# Design review: an antibody Fv against the cytohesin-interacting protein PDZ domain

The target was the PDZ domain of human cytohesin-interacting protein.

Target sequence: LVTVEKQDNETFGFEIQSYRPQNQNACSSEMFTLICKIQEDSPAHCAGLQAGDVLANINGVSTEGFTYKQVVDLIRSSGNLLTIETLNGT

Starting Fv, numbered sequentially along each chain: VH: EVQLVQSGAEVKKPGSSVKVSCKASGGTFDYSVISWVRQAPGQGLEWMGGILPNLNIANYAQKFQGRVTITADESTSTAYMELSSLRSEDTAVYYCARLKQINSPIDIWGQGTLVTVSS VL: NFMLTQPHSVSESPGKTVTISCTRSSGSIGIFYVYWYQQRPGSAPTTVIYRNTNRPSGVPDRFSGSIDSSSNSASLTISGLKTEDEADYYCQSRGLLALLLVFGGGTKLTVL

Folding the sequences together gives this model.
């Protein structure tokens, strides 16, 4: 669990993309949200988020199956505080 | 200016249901959360549940899980709270309240709806 | 889940200072913001402190909020008490569950 807090006049400092696991069933595979970029010295960087992390939960809301727009809307609904659960280990 | 206007007071029998509406006038829901909080006579504030209308995500206090349903209609900027299987202890003022975002304060309270449950 | 514990009542004379505590039973008070609400009889609550220490526009600067991590508590301090400050005060915070709000039990402030 990672907590990221920012000020009104700054960004969290990460970028996301949607991905679908490439194993077999594209019709039913759920989209996941991946952090693709972390800005150095940003709130996200200082909180310990890393590129490659999979965002599983934001502020108690599961993001599995969310489109890119839905995740962006959730982040916009979150204000200055994100409590994030990540899935990968690095 | 956004205001939350709730439906009027209701008197109900035990075992029935009540549905309270909460209309946002002067604006839309945008990214806000609508939360429902009740207050029994002489008692404190009790959170019942809330909804994030833009993603249609609702969650409820465990005490009310199974008896409460919270919905929203973005086209009319109206949220609803329905409480079923009413008992006398459900007599309270029911407030809807807006948070601009998930981790914001409540910045707008509705005027409250008195629901009286008596036989 | 967690609870927020407040004193049931406090009283003090006009012009003096009162502090109302709000203690979190589990999880760190410092992770989630604390909010304070004032409720006068017959009225809906209004926000007097948000995000631990900030005042909304229109709230007098004699209202202040603070956090004490060592006691896992927040405090609302009202200086220069006026008779119009007589009201019930609630702290509120959230936890990990989506959209969850937890209110303290409330504190009745009497200005004598």

All structures were computed rather than measured, so every effect on binding should be read as a prediction.

## 1. VH I57M

For binding to the target, VH I57M was predicted to be detrimental. In CDR-H2, both side chains rested against target V61, and VL L96 and VL A98 even gained contacts with target G60 and V61, respectively. The contacts did not explain the decline, though flexible methionine may have cost more to hold in place.

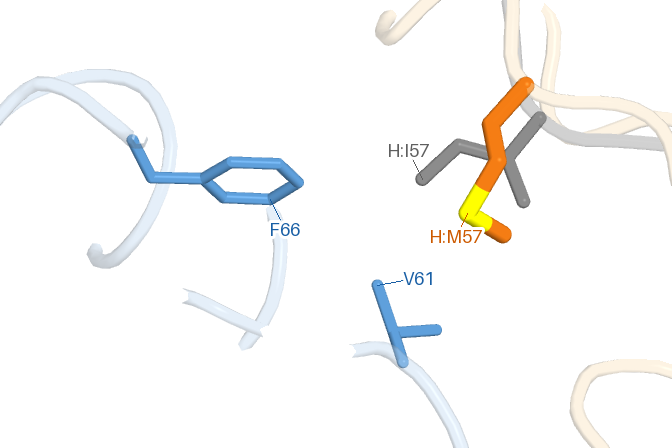
VH I57M is shown with the old side chain in gray, the new one in orange, and target V61 and F66 in blue. The close-ups each come from a single predicted structure, whose polar contacts are dashed; the text counts only contacts that most of the models share.

## 2. VH L52S

With VH L52S in place, the binder was predicted to fall far below the baseline. This CDR-H2 leucine had packed against target S77, a helix residue, and the serine variant could not be placed reliably on the target. The larger nonpolar side chain probably helped seat the loop.

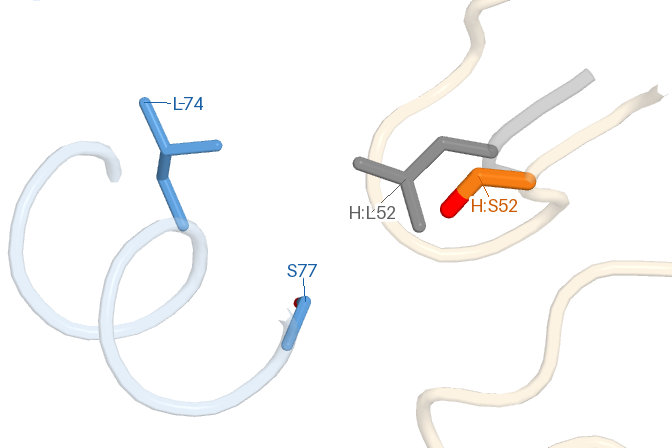
VH L52S is shown with target L74 and S77.

## 3. VL L96M

According to the structural model, VL L96M left binding essentially unaffected. Either side chain in CDR-L3 lay against target L1, suggesting some latitude in hydrophobic shape. VL R94 gained packing and a hydrogen bond with target N59 without evident benefit, and the starting design remained the baseline.

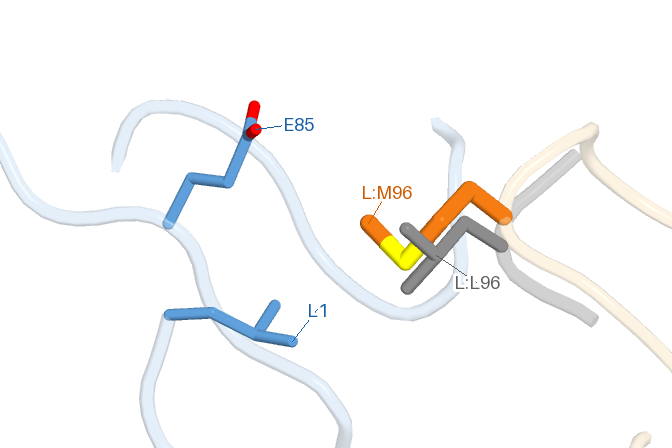
VL L96M is shown with target L1 and E85.

## 4. VH Q101Y

VH Q101Y was predicted to benefit binding and became part of the baseline. The CDR-H3 glutamine had hydrogen-bonded to the backbone of target R76 and packed against target S77 and G79. Tyrosine gave up that bond but covered target S77, S78 and G79, where the helix ran into a loop. The broader packing apparently outweighed the lost bond.

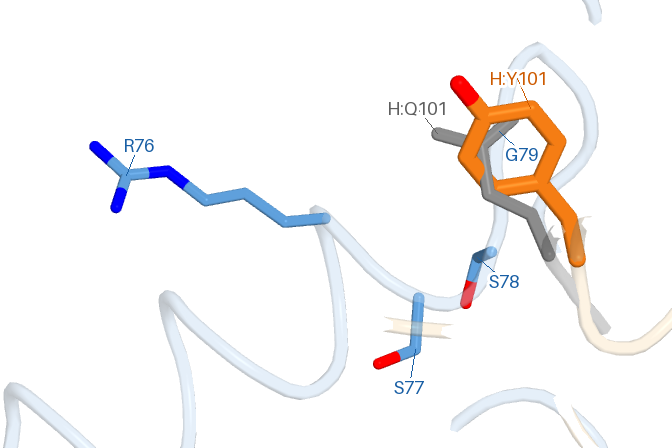
VH Q101Y is shown with target R76, S77, S78 and G79.

## 5. VL A98R

Carrying VL A98R, the binder appeared to underperform the baseline in the model. Arginine met target G60 and V61 from CDR-L3, just as alanine had, so no lost contact accounted for the result. A long, charged side chain may have been a poor match for this uncharged stretch of loop.

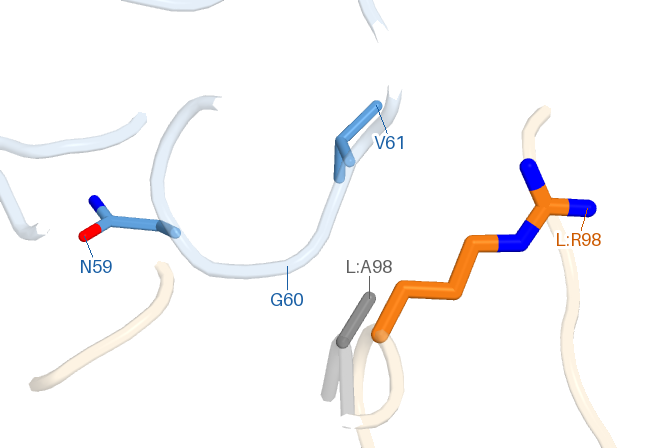
VL A98R is shown with target N59, G60 and V61.

## 6. VH Y101G

In the structural model, VH Y101G sharply decreased binding. Where tyrosine had spanned target S77 to G79, glycine only grazed S77. VH N54 also lost its hydrogen bond to that serine, and VH I102 its packing there. New contacts from VH Y31, VH N103 and VL F32 did not compensate. Removing the side chain probably both uncovered the helix end and loosened CDR-H3.

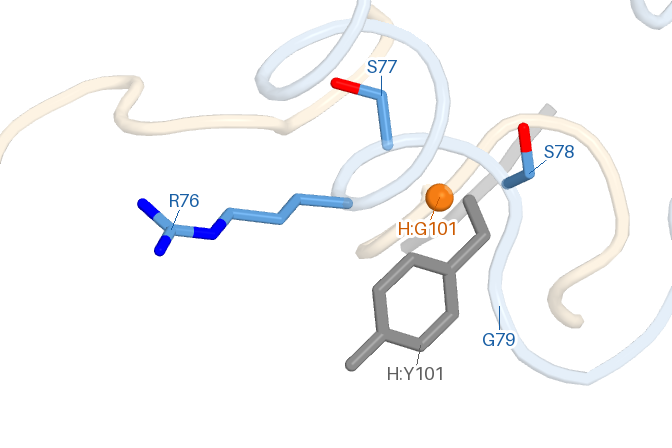
VH Y101G is shown with target R76, S77, S78 and G79.

## 7. VH N54I + VH L55F + VL A98V

The combination VH N54I + VH L55F + VL A98V was predicted to be highly detrimental to binding. In the baseline, VH N54 in CDR-H2 had hydrogen-bonded to target S77, VH L55 had lain against target Q70, D73 and L74, and VL A98 against target G60 and V61. The variant had no dependable bound arrangement, so its contacts could not be read. Crowding was plausible, but no single mutation could be blamed.

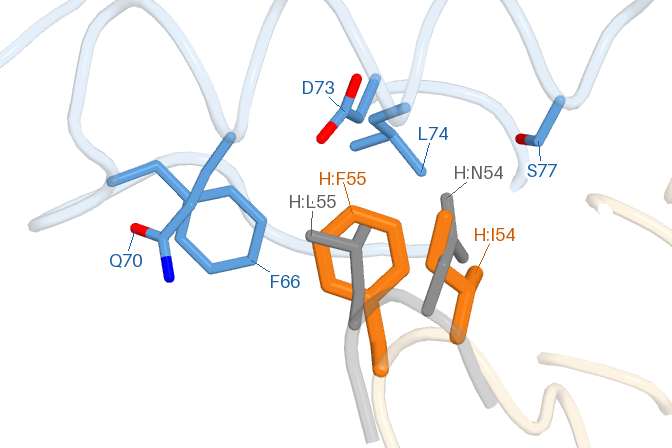
VH N54I + VH L55F is shown with target F66, Q70, D73, L74 and S77.

## 8. VH Y101F

With VH Y101F in place, the binder was expected to roughly match the baseline. Phenylalanine preserved the packing across target S77, S78 and G79, although VL Y33 lost contact with target L81. The hydroxyl therefore seemed dispensable, but tyrosine stayed in the baseline.

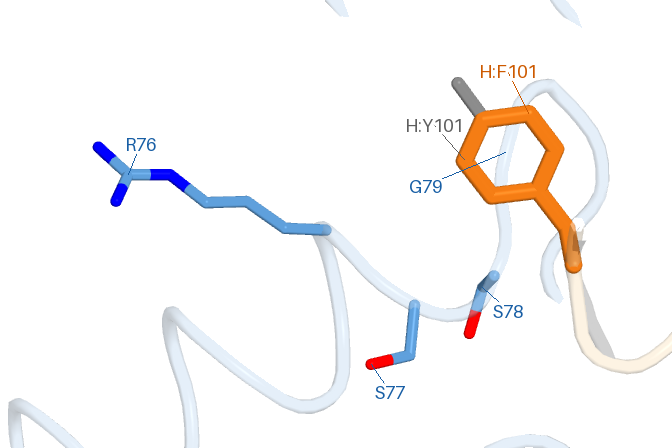
VH Y101F is shown with target R76, S77, S78 and G79.

## 9. VH Y101N

According to the model, VH Y101N left binding about the same, and it was not kept. Asparagine also covered target S77, S78 and G79. Elsewhere, VH N103 moved its hydrogen bond from target N59 to the S78 backbone, VL F32 replaced VL Y33 against target L81, and VL R51 gained a salt bridge with target D8.

An aromatic ring thus appeared unnecessary. Tyrosine, phenylalanine and asparagine all packed against the same three target residues, whereas the less favored glutamine and glycine did not.

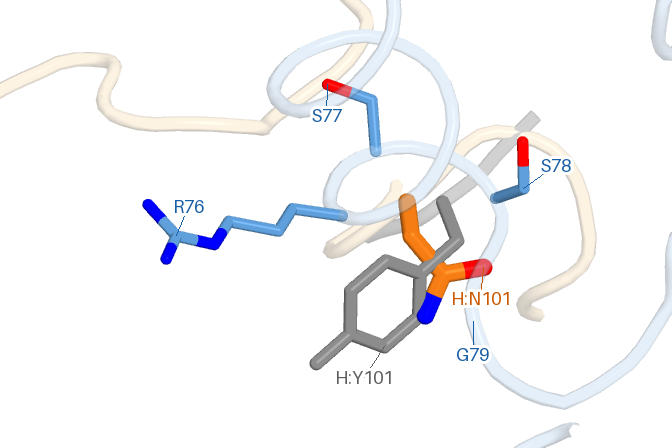
VH Y101N is shown with target R76, S77, S78 and G79.

## 10. VH I102H

For predicted binding, VH I102H was strongly detrimental. This CDR-H3 isoleucine had packed against target N59 and S77 and formed a backbone-to-backbone hydrogen bond with S77. Histidine kept that bond and the contact with target N59 but lost the S77 packing. Among other shifts, VH N54 lost its bond to target S77 and VH Y101 its contact with target S78, while VL R51 gained a salt bridge with target D8. The ring may have fitted poorly enough to displace its neighbors.

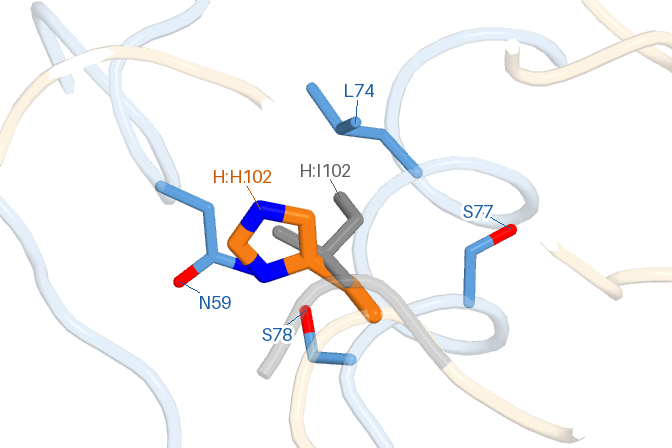
VH I102H is shown with target N59, L74, S77 and S78.

## 11. VH Y31D

With VH Y31D, the binder appeared to match the baseline in the model, and tyrosine was retained. From CDR-H1, the ring had lain across target D73, R76 and S77. Aspartate kept the latter two contacts, formed a salt bridge with target R76 and bonded to target S77 through its own backbone. These polar gains may have offset the lost packing, including that of VH I102 against target S77.

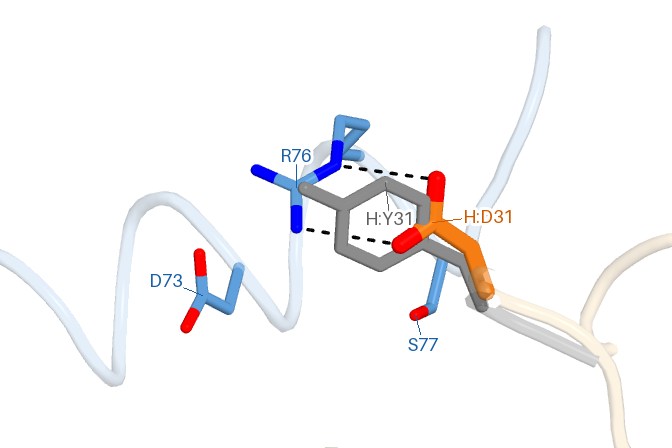
VH Y31D is shown with target D73, R76 and S77.

## 12. VH N54I

According to the structural model, VH N54I increased binding, and it was carried forward. The position exchanged a hydrogen bond to target S77 for packing against target D73. An exposed hydrogen bond competes with water, so added cover over the helix may have been worth more. The poor result of variant 7 now seemed attributable to its other mutations or to the combination.

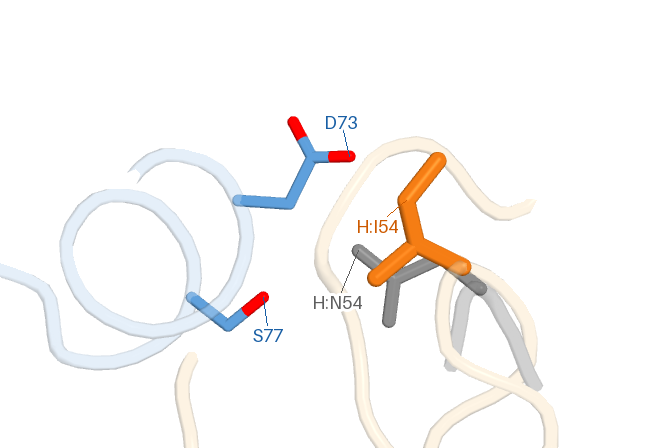
VH N54I is shown with target D73 and S77.

## 13. VH I102S

VH I102S was predicted to be neutral for binding and was not adopted. Serine gave up the packing against target N59 and S77, kept the backbone-to-backbone bond, and added a side-chain hydrogen bond to the S77 backbone. Other contacts shifted both ways: VH Y31 gained a bond to target D73, for example, while VL Y33 left target L81. Although histidine had been tried on an earlier baseline, the contrast suggested that its shape was more troublesome than its polarity.

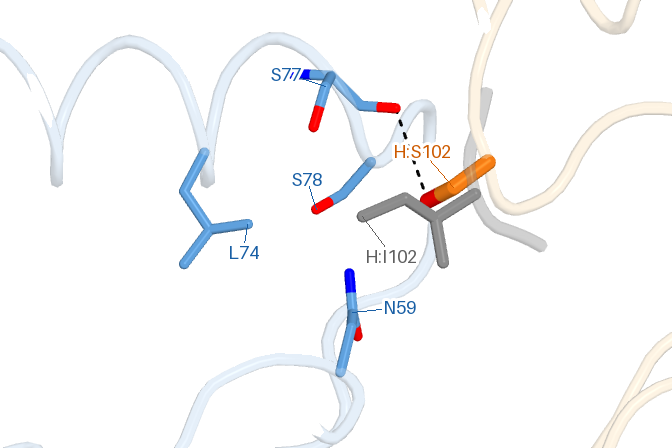
VH I102S is shown with target N59, L74, S77 and S78.

## 14. VL A98P

With VL A98P in place, the binder was predicted to underperform the baseline. Alanine had touched target G60 and V61, whereas proline reached only G60, perhaps because it constrained the CDR-L3 backbone. Together with the arginine result, this pointed to a preference for a small residue that left the loop's shape alone.

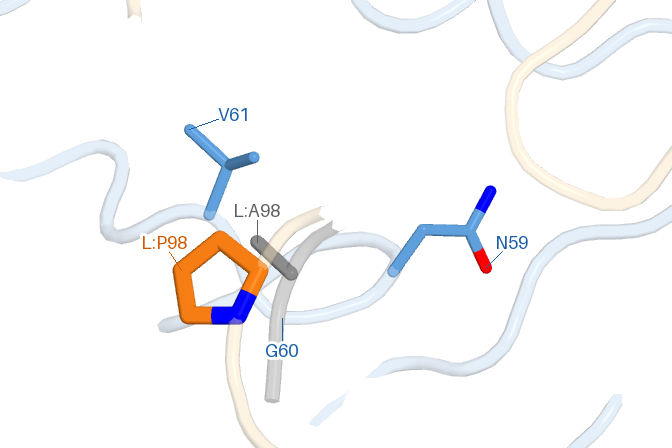
VL A98P is shown with target N59, G60 and V61.

## 15. VH Y31L

In the model, VH Y31L decreased binding. Leucine still met target R76 and S77 but not D73, and both VH L52 and VH I102 lost their packing against target S77. Aspartate had also surrendered target D73 but had added polar interactions, while leucine apparently offered nothing in exchange.

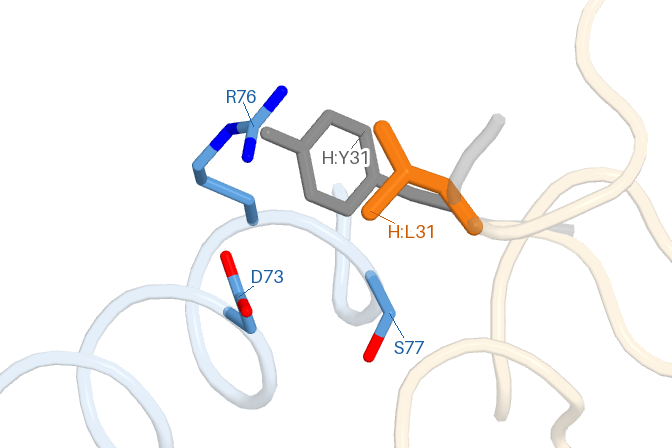
VH Y31L is shown with target D73, R76 and S77.

## 16. VL F32L + VL N54K + VL L97E

For binding to the target, VL F32L + VL N54K + VL L97E was predicted to be beneficial, and all three mutations were kept. None of the original residues, in CDR-L1, CDR-L2 and CDR-L3 respectively, had held a consistent target contact in the baseline. Afterward, VL L32 only brushed target L81 and T83, VL E97 grazed target G60, and VL K54 made no lasting contact.

The clearer changes were nearby. VH N103 traded its hydrogen bond to target N59 for bonds to the backbones of target S78 and L81, and VL Y33 gained packing against target E5. The benefit may therefore have been indirect, and it could not be assigned to any one mutation.

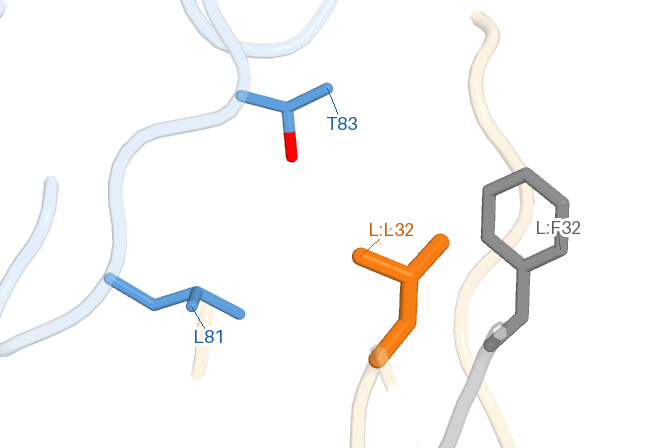
VL F32L is shown with target L81 and T83.

## The final design and what the predictions favored

The best design carried VH N54I + VH Q101Y + VL F32L + VL N54K + VL L97E. It was predicted to bind far better than the starting Fv, and its interface was modeled with confidence.

Final sequence: VH: EVQLVQSGAEVKKPGSSVKVSCKASGGTFDYSVISWVRQAPGQGLEWMGGILPILNIANYAQKFQGRVTITADESTSTAYMELSSLRSEDTAVYYCARLKYINSPIDIWGQGTLVTVSS VL: NFMLTQPHSVSESPGKTVTISCTRSSGSIGILYVYWYQQRPGSAPTTVIYRNTKRPSGVPDRFSGSIDSSSNSASLTISGLKTEDEADYYCQSRGLEALLLVFGGGTKLTVL

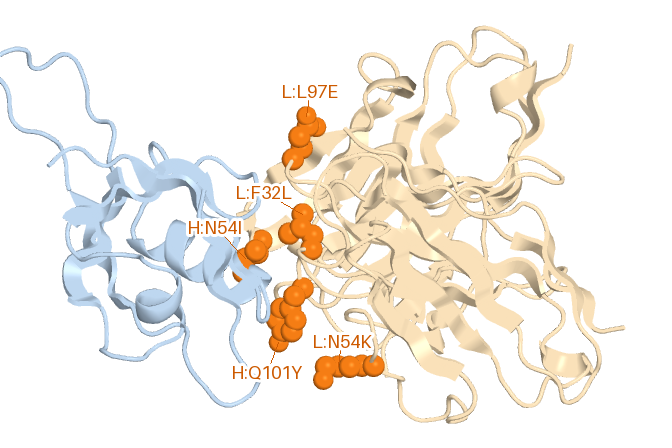
The final complex is shown with the target in pale blue, the binder in pale orange and the mutated side chains as orange spheres.

The predictions chiefly favored close coverage of the target helix from Q70 to S78. In CDR-H2, that meant aliphatic side chains: VH L52 against target S77, VH I54 against target D73, and VH I57 against the nearby target V61. VH L55 covered target Q70 and L74 but was never varied alone. At VH position 31, either tyrosine's broad ring or an aspartate paired with target R76 served.

In CDR-H3, the predictions favored a side chain at VH position 101 that spanned target S77 to G79, whether tyrosine, phenylalanine or asparagine. VH position 102 accepted isoleucine or serine, both with a backbone bond to target S77. Residues that were never varied supplied further polar contacts in the final model: VH N103 to the backbones of target S78 and L81, VL Y33 and VL R51 to target E5, and VL R94 to target N59. CDR-L3 took leucine or methionine at VL position 96 and did best with alanine at VL position 98, while the three adopted VL mutations were supported only as a set.

The predictions argued most strongly against stripping away packing with VH L52S or VH Y101G, introducing a ring with VH I102H, and combining VH N54I + VH L55F + VL A98V. They also disfavored VH Y31L, VH I57M, VL A98R and VL A98P.